Scientist: The target is a SiaC family regulatory phosphoprotein domain-containing protein from the Bacteroidota/Chlorobiota group.

Target sequence: MENLLIRATEQTAEVILDAKEGKISFSGVSIPEDSYTFFTPILRWIEQYNEKPQSKTTASFNIMYCNTSSSMYISEILRKLRKIKNATQEIEILWYYEEEDDDMRLLGEDFKRISQLNFKIISMPSVS

Starting minibinder sequence: GLTPREKVKKLIKELLALRFKADDDDDEEMIEALEEALNIVRNNKDLFEEETDDYDQIIDFFERVIKKYQ

In silico complex, binder last:
Amino acid sequence: MENLLIRATEQTAEVILDAKEGKISFSGVSIPEDSYTFFTPILRWIEQYNEKPQSKTTASFNIMYCNTSSSMYISEILRKLRKIKNATQEIEILWYYEEEDDDMRLLGEDFKRISQLNFKIISMPSVS
Amino acid sequence: GLTPREKVKKLIKELLALRFKADDDDDEEMIEALEEALNIVRNNKDLFEEETDDYDQIIDFFERVIKKYQ
């Protein structure tokens, strides 16, 4: 299947979906005016990827800020990725947050608890 | 107490947790909970004053999820 690449904007994150590497990444800000339209092709890509996933899939989230609707669609992404997990297939979530950004850290902790996925919650240095 | 924004975040977190818990099989309890949550969100529009543009997207999300089970 083809990779999906979405360039970042001031309102939407960069999205890289790589089927051959089994790597999924989100970087930047997510406050889309139409979250349904923005996230739907991403969700459909993951559904197709789940039919023949790599033995290990890594999903990285480096979100500086997201609105509530975006967080709900990130939850939907995590729900679909959880379906990959089985005896021979592994899913790992890398959740990055800036040091002292309690909101993004707590969001990652909440998703880890709710999803029961293998989350690594990783602090990054703040730029002074 | 909780600020209006904190109340909204708590409600959304609880609903997402429910969705993860009921993902597999019998959806009747989840659908009832989602319909109740949607009503709570509709009846508390004032809690979304700082996220007015996002309010409609939150409603749209729940409406679409519920529709999948009908």

Colleague: Every structure and effect on binding described here comes from computational prediction rather than laboratory measurement.

Scientist: The first mutant has D26→N in a binder loop and I66→V in helix 3, where neither original residue steadily touches the target. Does it weaken or strengthen the association?

Colleague: It is predicted to do neither, so the starting design remains the baseline. The new side chains also lack steady contacts. The binder shifts, its D24 gaining a salt bridge to target R82 while its R19 loses one to target E76, perhaps an even trade.

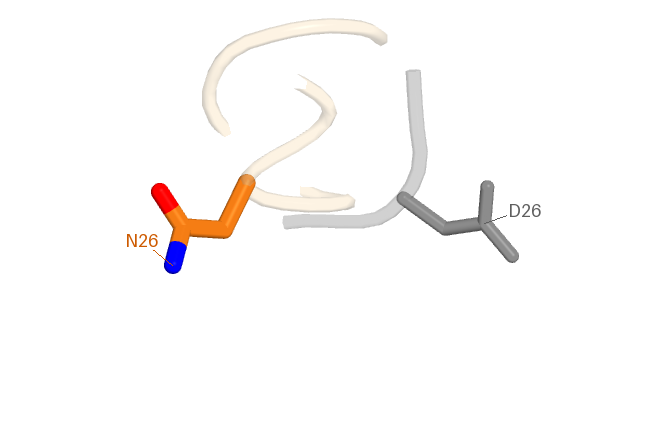
D26→N, with the old binder laid onto the new pose, old side chain gray and new orange; target residues, otherwise blue, are too distant to appear. Here and below, any dashes link polar atoms that lie close in one sampled model; the description keeps to bonds found in a majority of the models.

Scientist: Binder F20, in helix 1, nestles against target L78, R79, R82, I114 and S115. Binder Q57, in helix 3, hydrogen-bonds to target P32, E33 and S35. After F20→Q and Q57→N, is binding more or less avid?

Colleague: Far less avid, the prediction suggests, and no reliable pose emerges. Glutamine may be too polar for that patch, or asparagine too short for those bonds, but the effects can't be separated.

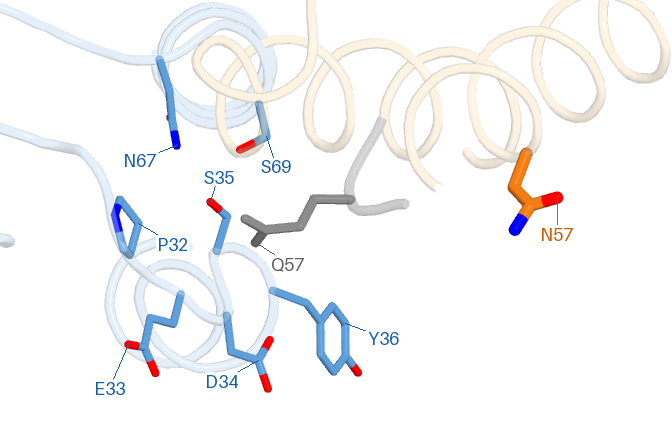
Q57→N, laid onto the earlier pose near target P32, E33, S35 and Y36.

Scientist: In helix 1, binder R5 has no steady partner and D23 only grazes target R82. Is R5→M with D23→E an improvement or a regression?

Colleague: A large predicted regression. Binder E23 forms salt bridges with target R79 and K83, but the pose moves, separating binder R19 from target E76 and binder D54 from target N67. The new charge pairs may come at the expense of the wider fit.

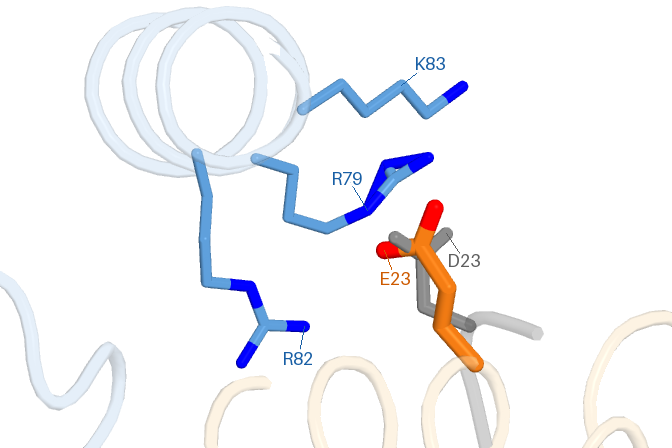
D23→E beside target R79, R82 and K83.

Scientist: Does D23→W alone, at that same spot beside target R82, hurt or help binding?

Colleague: It hurts badly in the prediction, leaving the binder's placement uncertain. A bulky, uncharged ring probably suits this positively charged edge poorly.

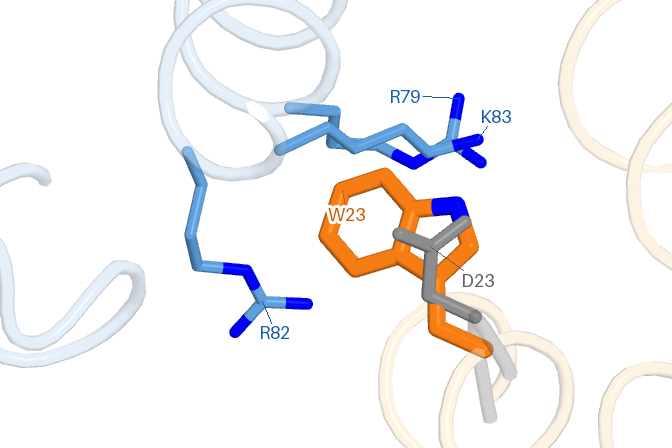
D23→W, laid onto the earlier pose near target R79, R82 and K83.

Scientist: Binder D60, in helix 3, brushes target Y36 and Y73. Should the D60→Y mutant bind worse than the baseline?

Colleague: Yes, it is expected to bind worse. The tyrosine finds no lasting contact, and hydrogen bonds from binder E51 and D54 to target T68 disappear, although binder T52 gains backbone bonding there. Nearby aromatic rings evidently don't guarantee stacking.

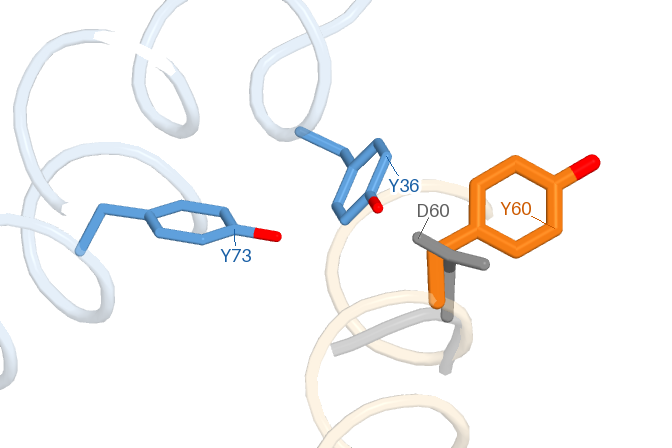
D60→Y with target Y36 and Y73.

Scientist: Binder I12, in helix 1, rests on target M72, while the binder's loop residue D54 hydrogen-bonds to target T68 and S69. Does I12→K with D54→G weaken or strengthen the association?

Colleague: Neither, as modelled, so the baseline stays. Binder G54 loses those bonds, but K12 lies against target T68 and S71, and binder R5 and K9 pair with target D103. These gains may offset the losses.

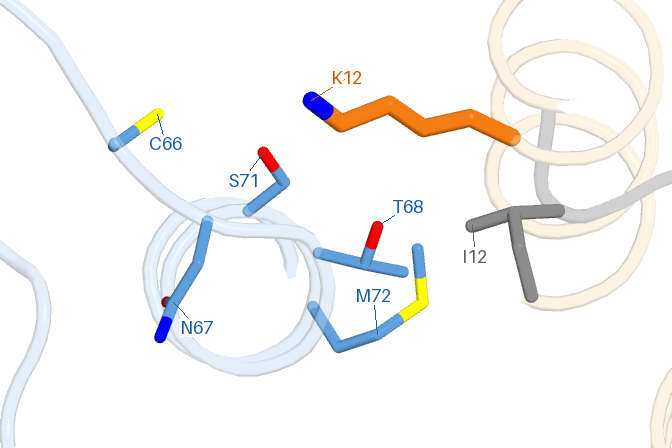
I12→K among target T68, S71 and M72.

Scientist: Back at the binder's contacts around target R82, does it bind more or less avidly after F20→H and D23→E?

Colleague: Much less avidly, by prediction, with no dependable pose. Histidine keeps a ring but is more polar, which may matter beside target L78 and I114. However, D23→E could share the blame.

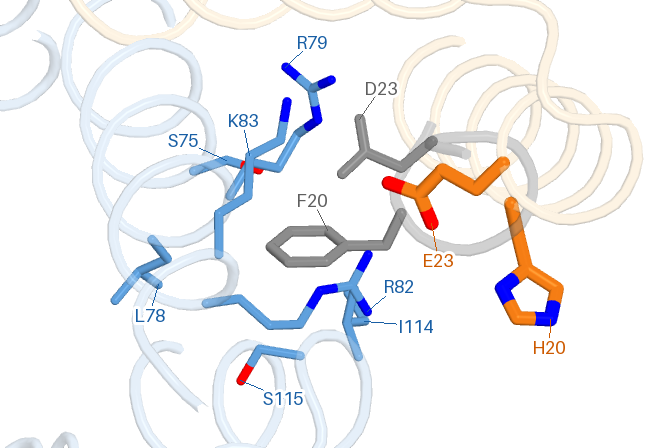
F20→H and D23→E, laid onto the earlier pose near target L78, R79, R82 and I114.

Scientist: K9→Y replaces a helix 1 residue with no steady contact, and F20→S removes the ring lying against target L78 and I114. An improvement or a regression?

Colleague: A large computed regression, without a trustworthy pose. Serine seems too small and polar to cover that patch, though the tyrosine's effect is unknown.

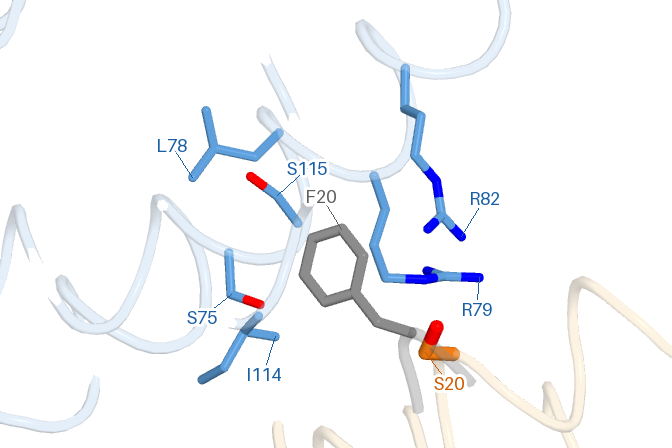
F20→S, laid onto the earlier pose near target L78, R82 and I114.

Scientist: In helix 3, binder Q57 bonds to the target backbone around E33, and binder R64 leans on target Y36. Do Q57→H and R64→E hurt or help?

Colleague: They hurt predicted binding. Binder H57 only skims target E33 and S69, and binder E64 has no steady partner. Histidine probably can't reproduce glutamine's bonding geometry, and losing the tyrosine contact may add to the cost.

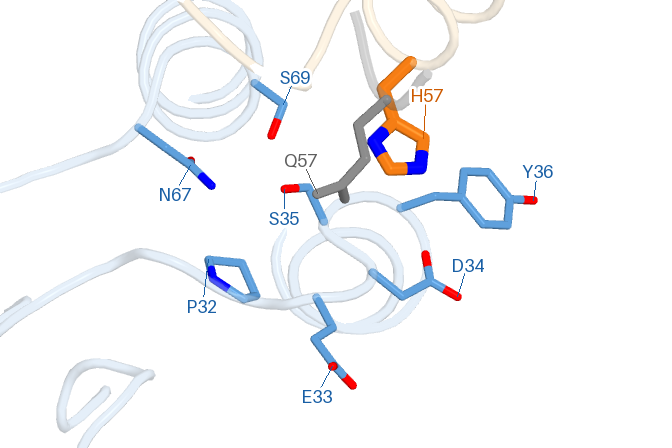
Q57→H near target P32, E33, S35 and S69.

Scientist: Binder A17, in helix 1, touches target I114, while binder E36, in helix 2, has no stable contact. Should A17→V with E36→K bind worse than the baseline?

Colleague: No, it is predicted to bind better, and it becomes the baseline. Binder V17 only grazes target I114, and binder K36 stays unengaged. The pose shifts, bringing binder L16 onto target I114, binder D23 onto target R79 and binder D24 into a salt bridge with target R82. That resettling may explain the gain, but neither edit can take sole credit.

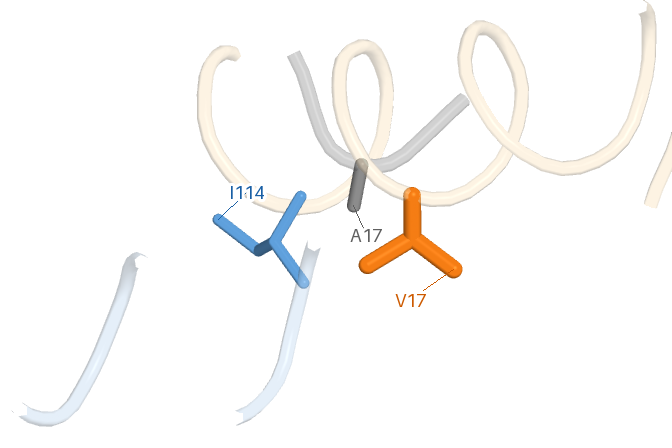
A17→V beside target I114.

Scientist: Binder F20 still covers target L78, R79, R82, I114 and S115. Does F20→L weaken or strengthen the association?

Colleague: It weakens it greatly in the model. Leucine touches target R82, S115 and Q116 but lets go of L78, R79 and I114. This edit comes alone, suggesting that hydrophobicity isn't enough and the site favors phenylalanine's broad, flat ring.

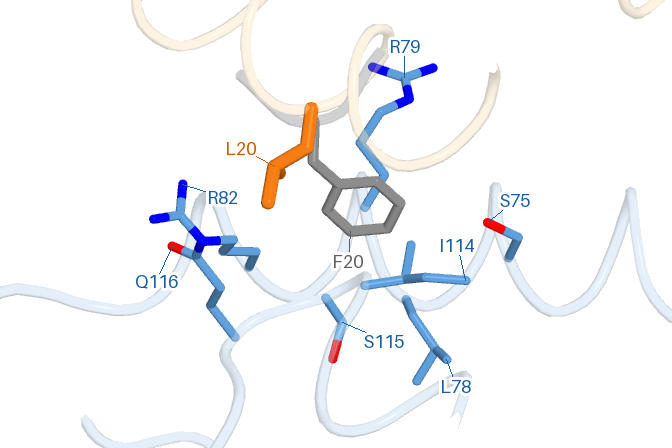
F20→L with target L78, R79, R82, I114, S115 and Q116.

Scientist: In helix 1, binder K13 forms a salt bridge with target D110, and binder R19 lies against the like-charged target R79. After K13→R and R19→W, is binding more or less avid?

Colleague: Less avid, the model suggests. Binder R13 keeps the bridge, while W19 lies on target R79 and hydrogen-bonds to target E76. But the binder moves, its I12 leaving target M72 and its L16 leaving target S75 and I114. That may outweigh relieving the repulsion.

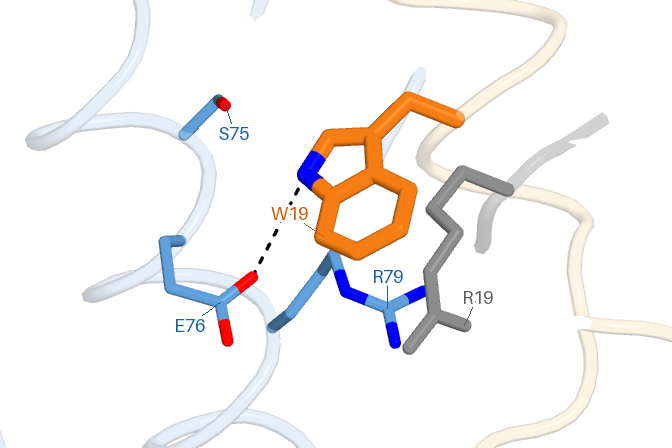
R19→W near target S75, E76 and R79.

Scientist: Binder V65, in helix 3, makes no lasting target contact. Is V65→T an improvement or a regression?

Colleague: A predicted improvement, carried forward as the baseline. Threonine makes no steady contact either, but the pose changes: binder R5 and K9 pair with target D103, and binder I12 moves from target M72 to T68. The effect seems indirect, and the contacts don't explain the shift.

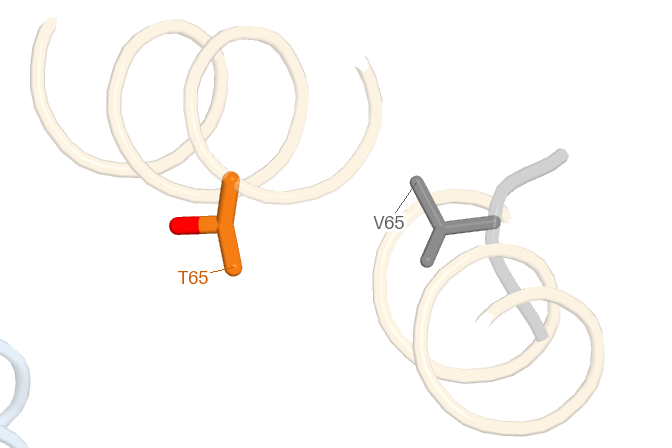
V65→T, with the old binder laid onto the new pose and no target residue close enough to draw.

Scientist: Binder K13 now pairs with target D110 while close to the positive target R113, and binder R64 still meets target Y36. Do K13→D and R64→I hurt or help?

Colleague: They hurt, as computed. Binder D13 pairs with target R113 but faces the negative D110, and binder I64 loses the tyrosine contact. The pose shifts and the bridges to target D103 vanish. Reversing the charge probably just exchanges one repulsion for another, though either edit could be responsible.

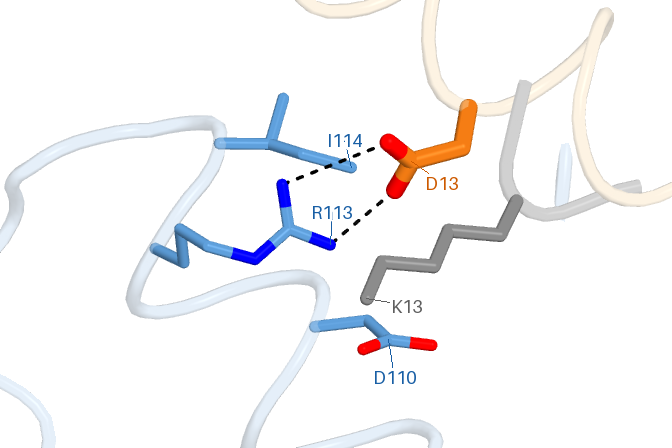
K13→D beside target D110, R113 and I114.

Scientist: Binder D23 now forms salt bridges with target R79 and R82. Should D23→S bind worse than the baseline?

Colleague: Yes, far worse by prediction. Serine holds neither arginine, and the distant bridges to target D103 go too. Given the glutamate and tryptophan mutants, this position seems to favor a side chain that is both short and negative.

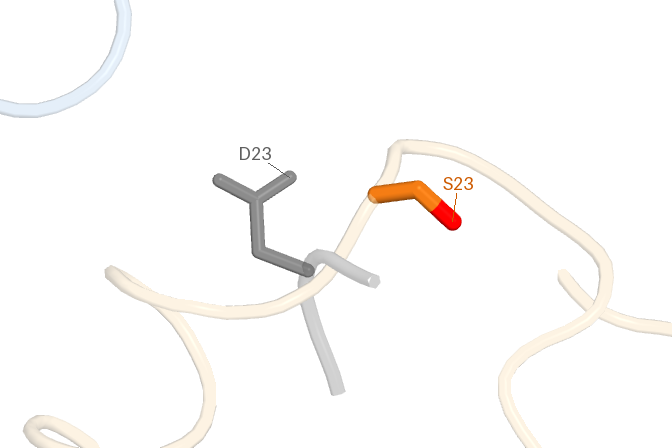
D23→S, with the old binder laid onto the new pose and no target residue within drawing range.

Scientist: In helix 3, binder F61 sits against target M72, Y73 and E76, and binder R64 against target Y36. Does F61→L with R64→A weaken or strengthen the association?

Colleague: It sharply weakens the modelled association. Binder L61 keeps target M72 and Y73 but loses E76, and binder A64 no longer reaches target Y36. The smaller side chains probably cover this surface less well, although their shares of the loss are unknown.

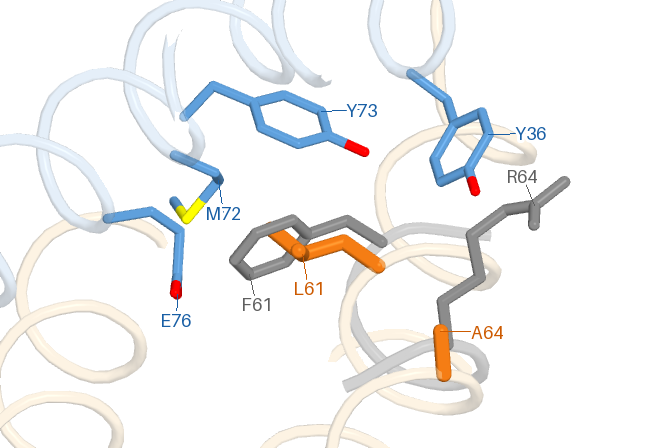
F61→L and R64→A with target Y36, M72, Y73 and E76.

Scientist: Neither binder D25, in a loop, nor M30, in helix 2, steadily touches the target. After D25→L and M30→K, does the binder bind more or less avidly?

Colleague: More avidly, it seems from the prediction, so both edits join the baseline. Neither new residue engages the target, and the contacts offer no explanation.

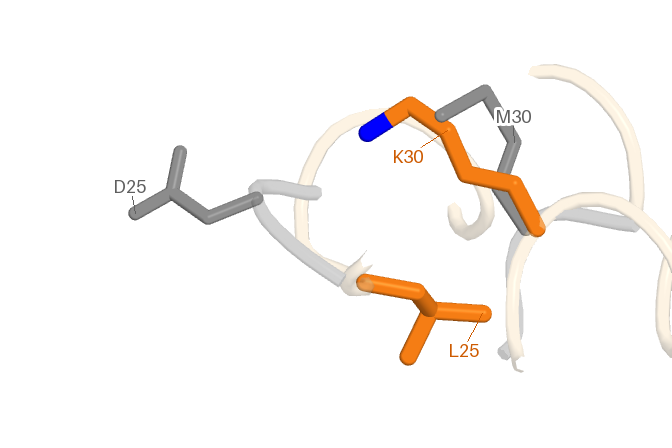
D25→L and M30→K, with the old binder laid onto the new pose and no target residue near enough to show.

Scientist: Which design comes out best overall?

Colleague: The one carrying A17→V, D25→L, M30→K, E36→K and V65→T. It is predicted to bind far better than the start, with a confidently modelled interface.

Final sequence: GLTPREKVKKLIKELLVLRFKADDLDDEEKIEALEKALNIVRNNKDLFEEETDDYDQIIDFFERTIKKYQ

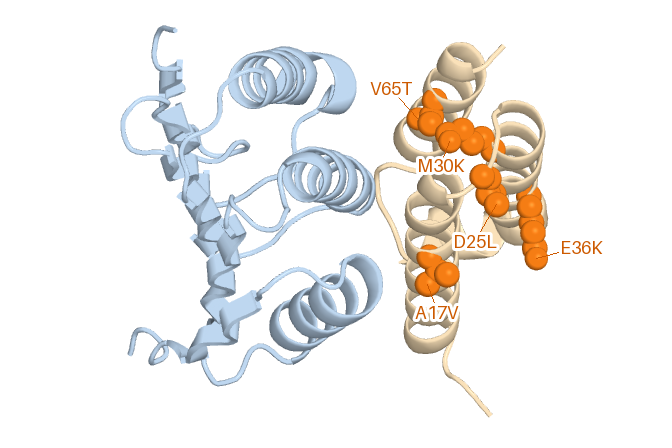
The final complex, with the target pale blue, the binder pale orange and side chains that differ from the start as orange spheres.

Scientist: So what does this target want from a binder?

Colleague: On binder helix 1, the predictions favor phenylalanine at position 20, against target L78, I114 and their neighbors, and aspartate at 23, paired with target R79 and R82. Positive binder residues at 5, 9 and 13 meet target D103 and D110. Nonpolar binder residues at 12, 15, 16 and 17 cover target T68, M72, F111 and I114.

On binder helix 3, they favor glutamine at 57 for the target backbone around E33, phenylalanine at 61 against target M72, Y73 and E76, and arginine at 64 against target Y36, though that evidence comes from paired edits. Binder D54 bonds to target N67, T68 and S69, but its loss is tolerated alongside I12→K.

The predictions argue against smaller or more polar residues at binder position 20, replacing the aspartate at 23, and adding local contacts at the cost of the wider fit. They favor keeping those central side chains and varying the surrounding positions, where edits with little direct contact can improve computed binding.